Designing a minibinder against TsaE

A phenylalanine on a surface loop marked the binding site on TsaE, a tRNA threonylcarbamoyladenosine biosynthesis protein from the FCB group. Next to it ran a strand that paired with the third strand of an 88-residue minibinder, with acidic and hydrophobic residues close by. All structures and effects described here were computed, and none was confirmed by experiment.

Target sequence: MSNRTITRVSSSPDQTHGFGRDLAAQIEPGDCVALTGDLGSGKTCFVQGVCAGLNVTDYVTSPTFVIVNEYEGVSPDGKQMPVYHFDLYRLGSPDELYEIGCDDLFYGEGVCLIEWADLGGDLIPDHAIDVHFVHVGEMVRNLTIES

Starting binder: PPPLTEAELRAIADRLAAELGRRGYSLAARLLGPSGWVERRVRRLADPPGVPSHKQYFYRPTEETMRRAAERAIISLELRAAARRARQ

The predicted pose of the binder on its target:
């Protein structure tokens, strides 16, 4: 299996959003994107960029009390597909994901965008594209994308 | 907060559905297992058959969190509808 690592440096929310939009061009139905990094690192901004690139017209915001939002998206090939936006920050344990049928979502035909993915443990698919955010300055973030 | 019982969820869903119904939306909710997960769907009544509802999953919601989320769902549904009209 090819292991591809890309590093990007963002100095603004607009750049973070743009990197999300760039990733969306390579996303296929069934893909998962696992996002990790500290609070305020730009995960939701990146998700908004991916959603924009997948022609999501829904109101995309950081979940504060909702764990999963389902959006309508369009793949680069023009296929309609659901986009599932997870925020696992408030998750009590990974086992709680089983009750919503997470396998049907993670291994289905939609796209999963998973914030705080490290809290999902072994339930996060091995095939997920990992995006890790690190603060390296006040407005500066390193994004490491592993596919 | 503690998990909602079936009866508590039904009462909340009925109140929200009545409020949303007057505004042209339907709402339905159900419990998913014993840990407190709730699946909730909202749709525009004006949308044609076959247009997907807006679906959210909550972990141990309160009525207030479900109410706030319904407002966000309405925004999403109206944006979806506007996008469909623009493509016509």
């Amino acid at each position: 299996m090819s292991n591809r690592t890309i590093t990007r440096v963002s100095s603004s929310p607009d750049q973070t959003h743009g990197f999300g939009r760039d990733l969306a061009a390579q996303i296929e139905p069934g893909d998962c994107v696992a996002l990790t990094g500290d609070l305020g690192s730009g995960k939701t901004c990146f998700v908004q960029g991916v959603c924009a690139g997948l022609n999501v017209t829904d109101y995309v915001t950081s979940p504060t009390f909702v764990i999963v939002n389902e959006y309508e998206g369009v793949s680069p090939d023009g296929k309609q597909m659901p986009v599932y936006h997870f925020d696992l920050y408030r998750l009590g344990s990974p086992d709680e994901l089983y009750e919503i049928g997470c396998d049907d979502l993670f291994y289905g035909e939609g796209v999963c965008l998973i914030e705080w993915a490290d809290l999902g443990g072994d339930l996060i698919p091995d095939h997920a594209i990992d995006v890790h955010f690190v603060h390296v300055g006040e407005m500066v973030r390193n994004l490491t994308i592993e596919s | 907060p503690p998990p909602l019982t079936e009866a508590e969820l039904r009462a909340i869903a009925d109140r929200l559905a009545a409020e949303l119904g007057r505004r042209g939306y339907s709402l339905a909710a159900r419990l998913l297992g014993p840990s407190g997960w709730v699946e909730r769907r909202v749709r525009r009544l004006a949308d044609p058959p076959g247009v997907p509802s807006h679906k959210q999953y909550f972990y141990r919601p309160t009525e207030e969190t479900m109410r706030r989320a319904a407002e966000r769902a309405i925004i999403s549904l109206e944006l979806r509808a506007a996008a469909r009209r623009a493509r016509q």

Each step edited the baseline, meaning the best binder so far, and was compared with it.

1. Thr65→Asp changed a residue on the binder's second helix that rested against target Phe65. Predicted affinity fell sharply, and no reliable complex emerged, leaving no contacts to explain why.

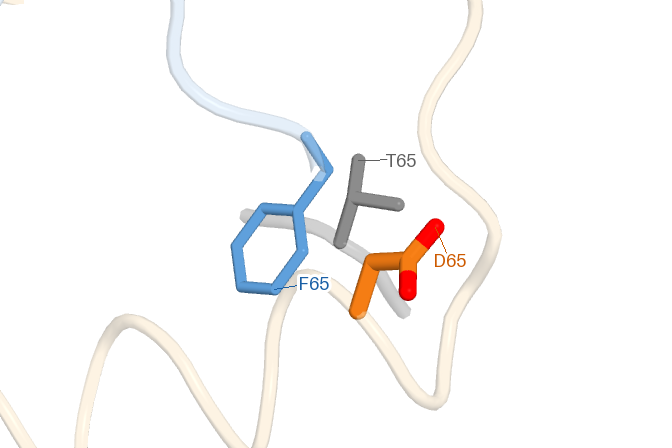
Thr65→Asp overlaid on the earlier pose near target Phe65, with the old side chain gray, the new one orange and target residues blue. These views use one predicted model apiece and draw its polar contacts as dashes; the text follows the consensus of the predictions, so the two can differ.

2. Phe58→Leu altered the binder's third strand where it touched target Val66. The variant was far inferior by the score and had no trustworthy pose. The ring may have helped seat the strand in this background.

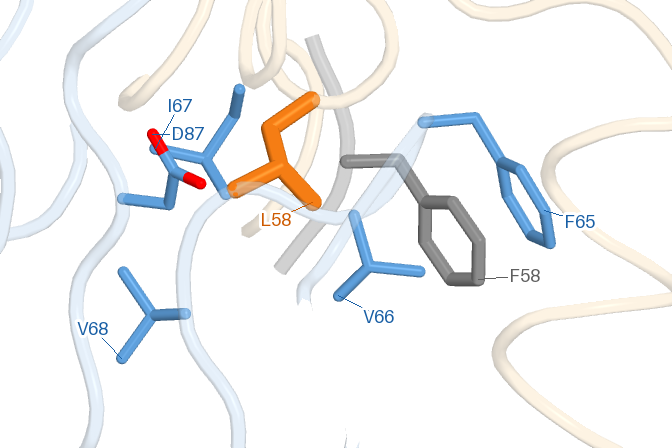
Phe58→Leu overlaid on the earlier pose, near target Phe65, Val66 and Ile67.

3. Thr65→Trp put a large aromatic at the helix position facing target Phe65. Predicted affinity was essentially unchanged. Tryptophan touched target Phe65 and Arg90, and binder Arg72 gained a hydrogen bond to the backbone of target Ser62. Bulk apparently fitted here but earned nothing.

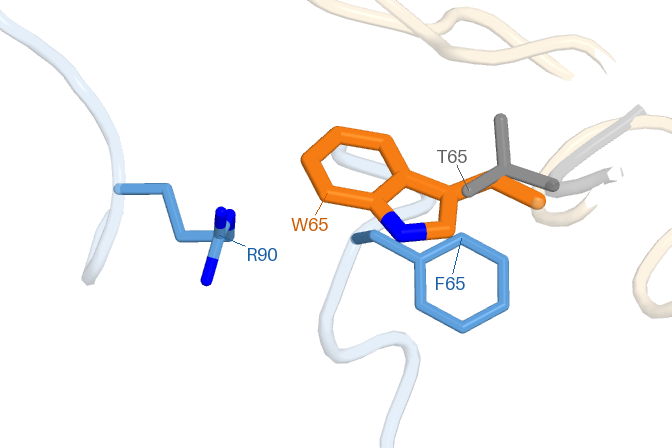
Thr65→Trp with target Phe65 and Arg90.

4. Tyr57→Phe and Phe58→Leu came together on the third strand. The tyrosine had made backbone hydrogen bonds with target Ile67 and Val68 and touched Val68 and Ile100, while the phenylalanine met Val66. Predicted affinity was much lower, with no dependable pose. Leu58 alone had done likewise, so the tyrosine hydroxyl's value remained unknown.

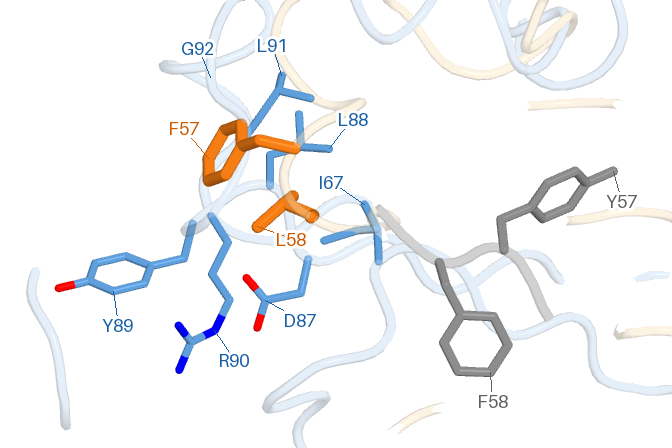
Tyr57→Phe and Phe58→Leu overlaid on the earlier pose, near target Ile67, Arg90 and Leu91.

5. Trp37→Met replaced a second-strand residue that lay against target Ile67, Leu91, Glu96, Glu99 and Ile100 and hydrogen-bonded to the Glu96 backbone. Predicted affinity rose greatly, and this became the baseline. Methionine gave up Leu91 and the hydrogen bond, but binder Tyr59 now reached target Arg90 and Leu91, and binder Ser35 touched target Glu96. The smaller side chain probably let its neighbours settle closer.

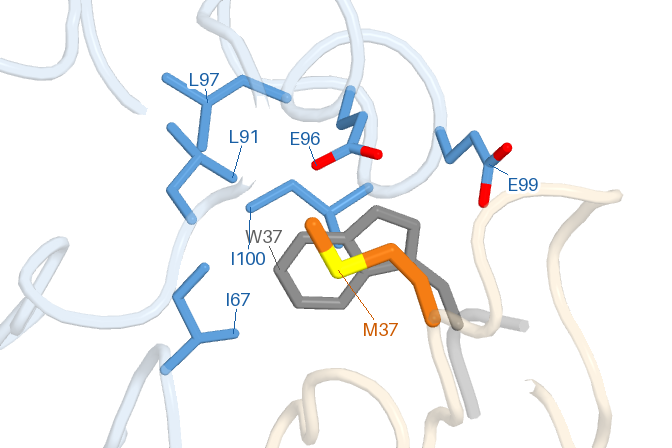
Trp37→Met with target Ile67, Leu91, Glu96, Glu99 and Ile100.

6. Met37→Arg introduced a positive charge among target Ile67, Glu96, Glu99 and Ile100. Predicted affinity dropped steeply, and the binder could not be placed with confidence. Despite the glutamates, the two isoleucines likely called for a nonpolar partner.

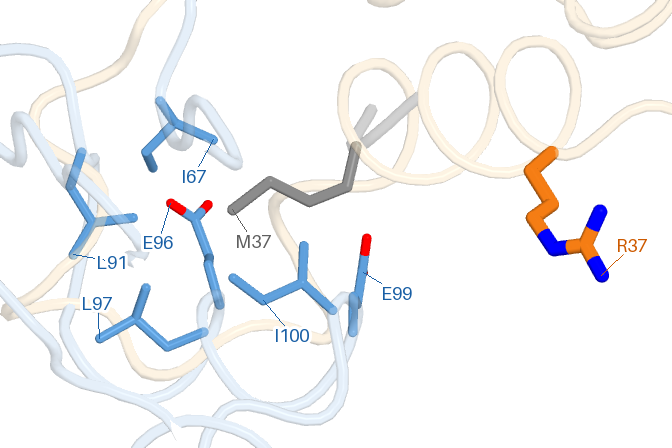
Met37→Arg overlaid on the earlier pose, near target Ile67, Glu96, Glu99 and Ile100.

7. Leu31→Lys changed a first-strand residue with no stable target contact, while Met37→Trp restored the large ring beside target Ile67 and Ile100. The pair was far inferior by the score. Lys31 made no lasting contact. Tryptophan regained target Leu91 and added Leu97, but binder Tyr59 lost target Arg90, Leu91 and a hydrogen bond to the Gly92 backbone. This mirrored step 5, suggesting that tryptophan crowded out the tyrosine.

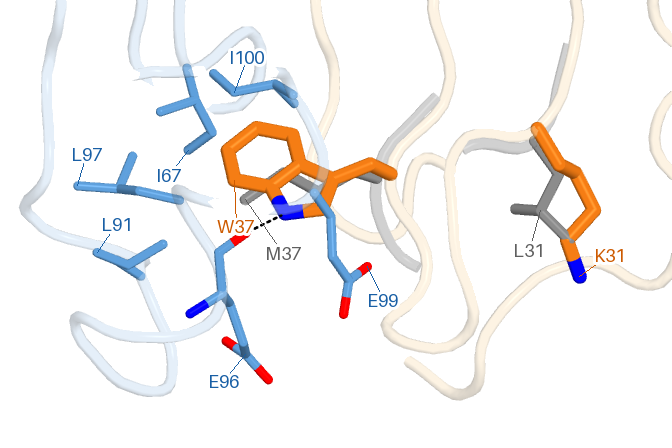
Met37→Trp, from the variant also carrying Leu31→Lys, with target Ile67, Leu91, Leu97 and Ile100.

8. Arg60→Lys altered a loop residue salt-bridged to target Glu96. Alongside it, Arg80→Ala removed a helix side chain that bridged target Asp58 and Glu72 and hydrogen-bonded to the Glu70 backbone. Predicted affinity was far lower, with no credible pose. Losing the Arg80 network was a plausible cause, though neither edit was tested alone.

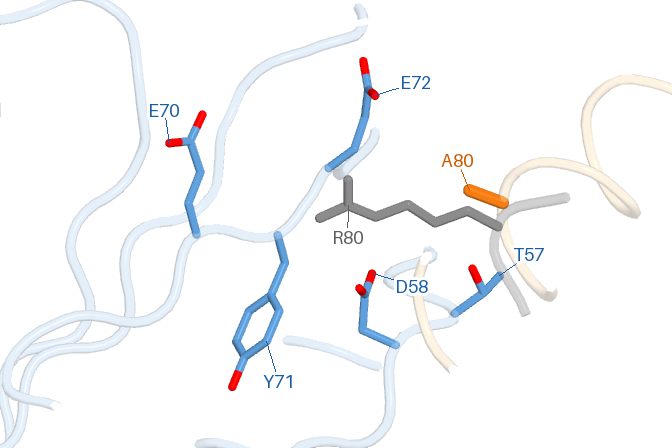
Arg80→Ala with target Asp58, Glu70 and Glu72.

9. Pro34→Asp edited a binder loop residue that only grazed target Glu99. Predicted affinity fell. The new residue's backbone hydrogen-bonded to Glu99, while binder Arg60 lost its salt bridge to target Glu96. An added carboxylate may have been unwelcome beside these glutamates, or the loop may have needed proline's stiffness.

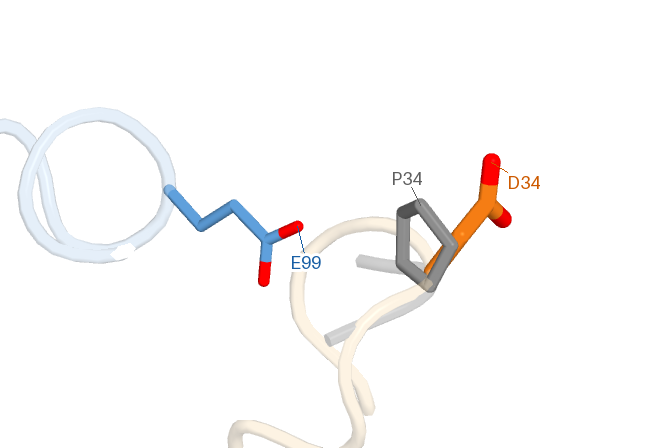
Pro34→Asp with target Glu99.

10. Pro34→Gly, at the same spot by target Glu99, was combined with Leu79→Ala, which shortened a helix residue lying on target Tyr59. Predicted affinity was much lower. Gly34 made a backbone hydrogen bond to Glu99, but Ala79 merely brushed target Thr57. Binder Tyr59 and Arg60 lost their bonds to target Gly92 and Glu96, respectively. A looser loop, lost hydrophobic packing or both could have been responsible.

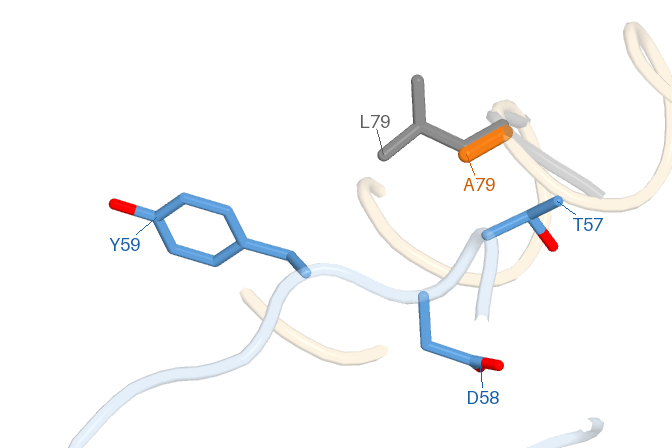
Leu79→Ala with target Thr57, Asp58 and Tyr59.

11. Met37→Phe placed a benzene ring against target Ile67, Glu96, Glu99 and Ile100. Predicted affinity held about level, and methionine stayed. Phenylalanine kept those partners. Binder Pro34 and Arg68 gained contact with target Glu99 and Phe65, respectively, while the Arg60 salt bridge disappeared. Unlike tryptophan, this ring left target Leu91 to binder Tyr59, which probably explained the tolerance.

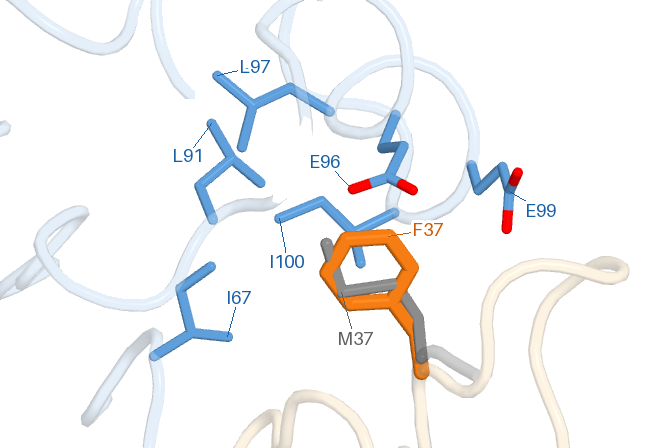
Met37→Phe with target Ile67, Leu91, Glu96, Glu99 and Ile100.

12. Gly33→Pro changed a loop residue in marginal contact with target Glu99. The variant was far inferior by the score. Proline made no stable contact, binder Leu32 left target Ile100, and binder Ser35 lost both its packing on target Glu96 and its backbone bond to Glu99. Proline's restricted backbone likely reshaped the loop.

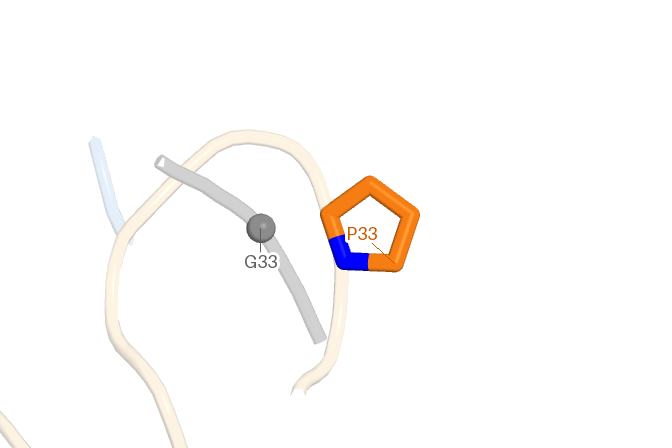
Gly33→Pro, with the old binder overlaid on the new pose and no target residue near enough to draw.

13. Thr65→Asp was tried again opposite target Phe65, now with Met37 in the binder. Predicted affinity rose, giving a new baseline. Aspartate still touched Phe65, binder Phe58 joined it there, and binder Tyr59 formed a backbone hydrogen bond with that same residue. Binder Gln56 packed against target Asn69, although Tyr59 lost target Ile67 and Arg60 lost its salt bridge. Extended strand pairing and attraction to nearby target Arg90 may have helped. The contrast with step 1 suggested that aspartate depended on the fit Met37 allowed.

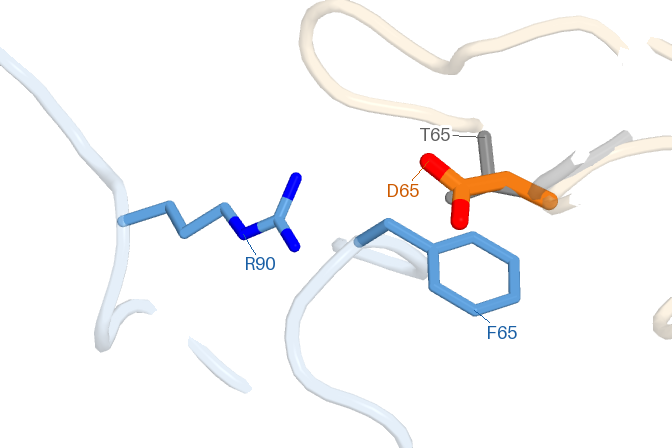
Thr65→Asp with target Phe65 and Arg90.

14. Lys55→Arg exchanged a third-strand residue that held target Glu70 through backbone pairing, packing and a salt bridge. Predicted affinity barely moved, and lysine was retained. Arginine reproduced these interactions amid small shifts elsewhere, so either positive side chain seemed adequate.

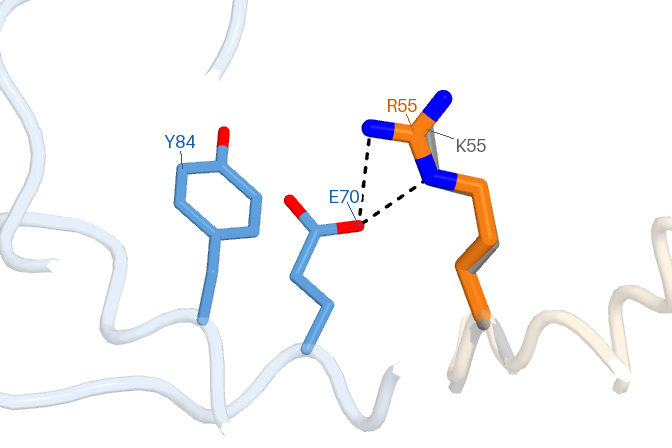
Lys55→Arg with target Glu70 and Tyr84.

15. Ser26→Ala removed a hydroxyl from the binder's first strand, at a position without steady target contact. Predicted affinity fell a long way, and no reliable pose remained. The interface offered no explanation, though the serine may have supported the binder's own fold.

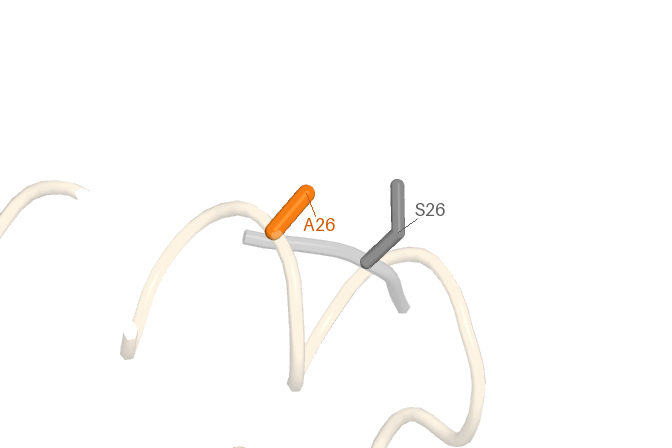
Ser26→Ala overlaid on the earlier pose, with no target residue near enough to draw.

16. Asp65→Arg reversed the charge of the residue touching target Phe65. Predicted affinity was far lower. Arginine kept that contact, but binder Tyr59, while regaining target Ile67, lost its hydrogen bonds to the backbones of target Phe65 and Gly92. Repulsion from target Arg90 seemed likelier than size, since tryptophan had fitted here in the starting binder.

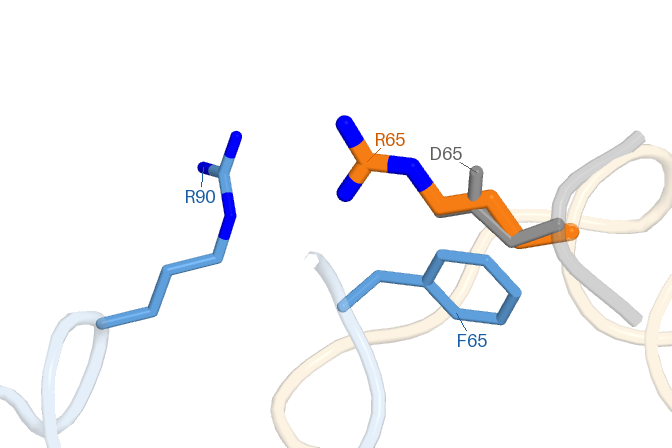
Asp65→Arg with target Phe65 and Arg90.

17. Leu31→Lys, still without a steady target partner, accompanied Arg72→Tyr, at a helix position resting on target Tyr59. This pair was superior by the score and became the baseline. Lys31 remained uninvolved, whereas Tyr72 spread across target Tyr59, Thr61 and Pro63. Binder Tyr59 regained target Ile67, binder Arg68 met target Phe65, and binder Ser76 hydrogen-bonded to target Asp58, while Gln56 and Arg80 lost some packing. An aromatic ring plausibly suited this uncharged patch, but neither edit was isolated.

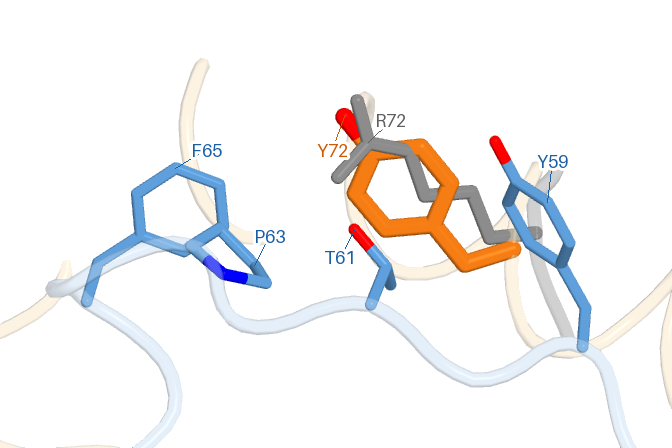
Arg72→Tyr with target Tyr59, Thr61, Pro63 and Phe65.

18. Lys55→Arg, opposite target Glu70, was paired with Phe58→Leu, where the ring covered target Phe65 and Val66. Predicted affinity was about the same, so the baseline stood. Arginine preserved the Glu70 interactions, leucine touched only Val66, and binder Gln56 again packed against target Asn69. Given step 2, the surrounding edits had perhaps made the ring dispensable.

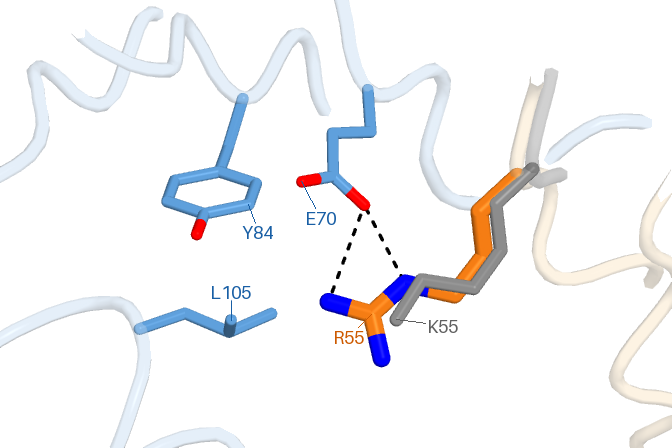
Lys55→Arg with target Glu70, Tyr84 and Leu105.

The best design was that of step 17, carrying Leu31→Lys, Trp37→Met, Thr65→Asp and Arg72→Tyr. Its predicted affinity was much higher than the starting binder's, and its confidently modelled interface included a salt bridge from binder Asp65 to target Arg90.

Final binder: PPPLTEAELRAIADRLAAELGRRGYSLAARKLGPSGMVERRVRRLADPPGVPSHKQYFYRPTEEDMRRAAEYAIISLELRAAARRARQ

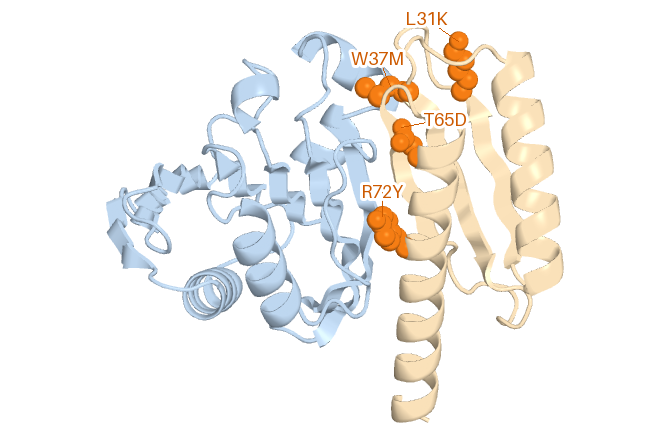
The final complex, with the target pale blue, the binder pale orange and side chains that differ from the start as orange spheres.

The predictions favored a binder whose residues 55 to 59 paired with the target backbone from Phe65 to Glu70, with lysine or arginine at 55 facing target Glu70. Against target Ile67 and Ile100, binder position 37 did best with methionine or phenylalanine, leaving binder Tyr59 room to reach target Arg90, Leu91 and Gly92. With Met37 present, aspartate was preferred at binder position 65, near target Arg90. Along the binder's helix, the best model placed Tyr72, Ile75 and Leu79 over target Tyr59, and Arg80 between target Asp58 and Glu72, although none of these was tested singly.

The predictions argued against tryptophan or arginine at binder position 37, arginine at 65, proline at 33, aspartate at 34 and alanine at 26. Leucine at 58 was tolerated only in the improved binder, alongside Arg55, so an edit's value had to be judged in the design that would carry it.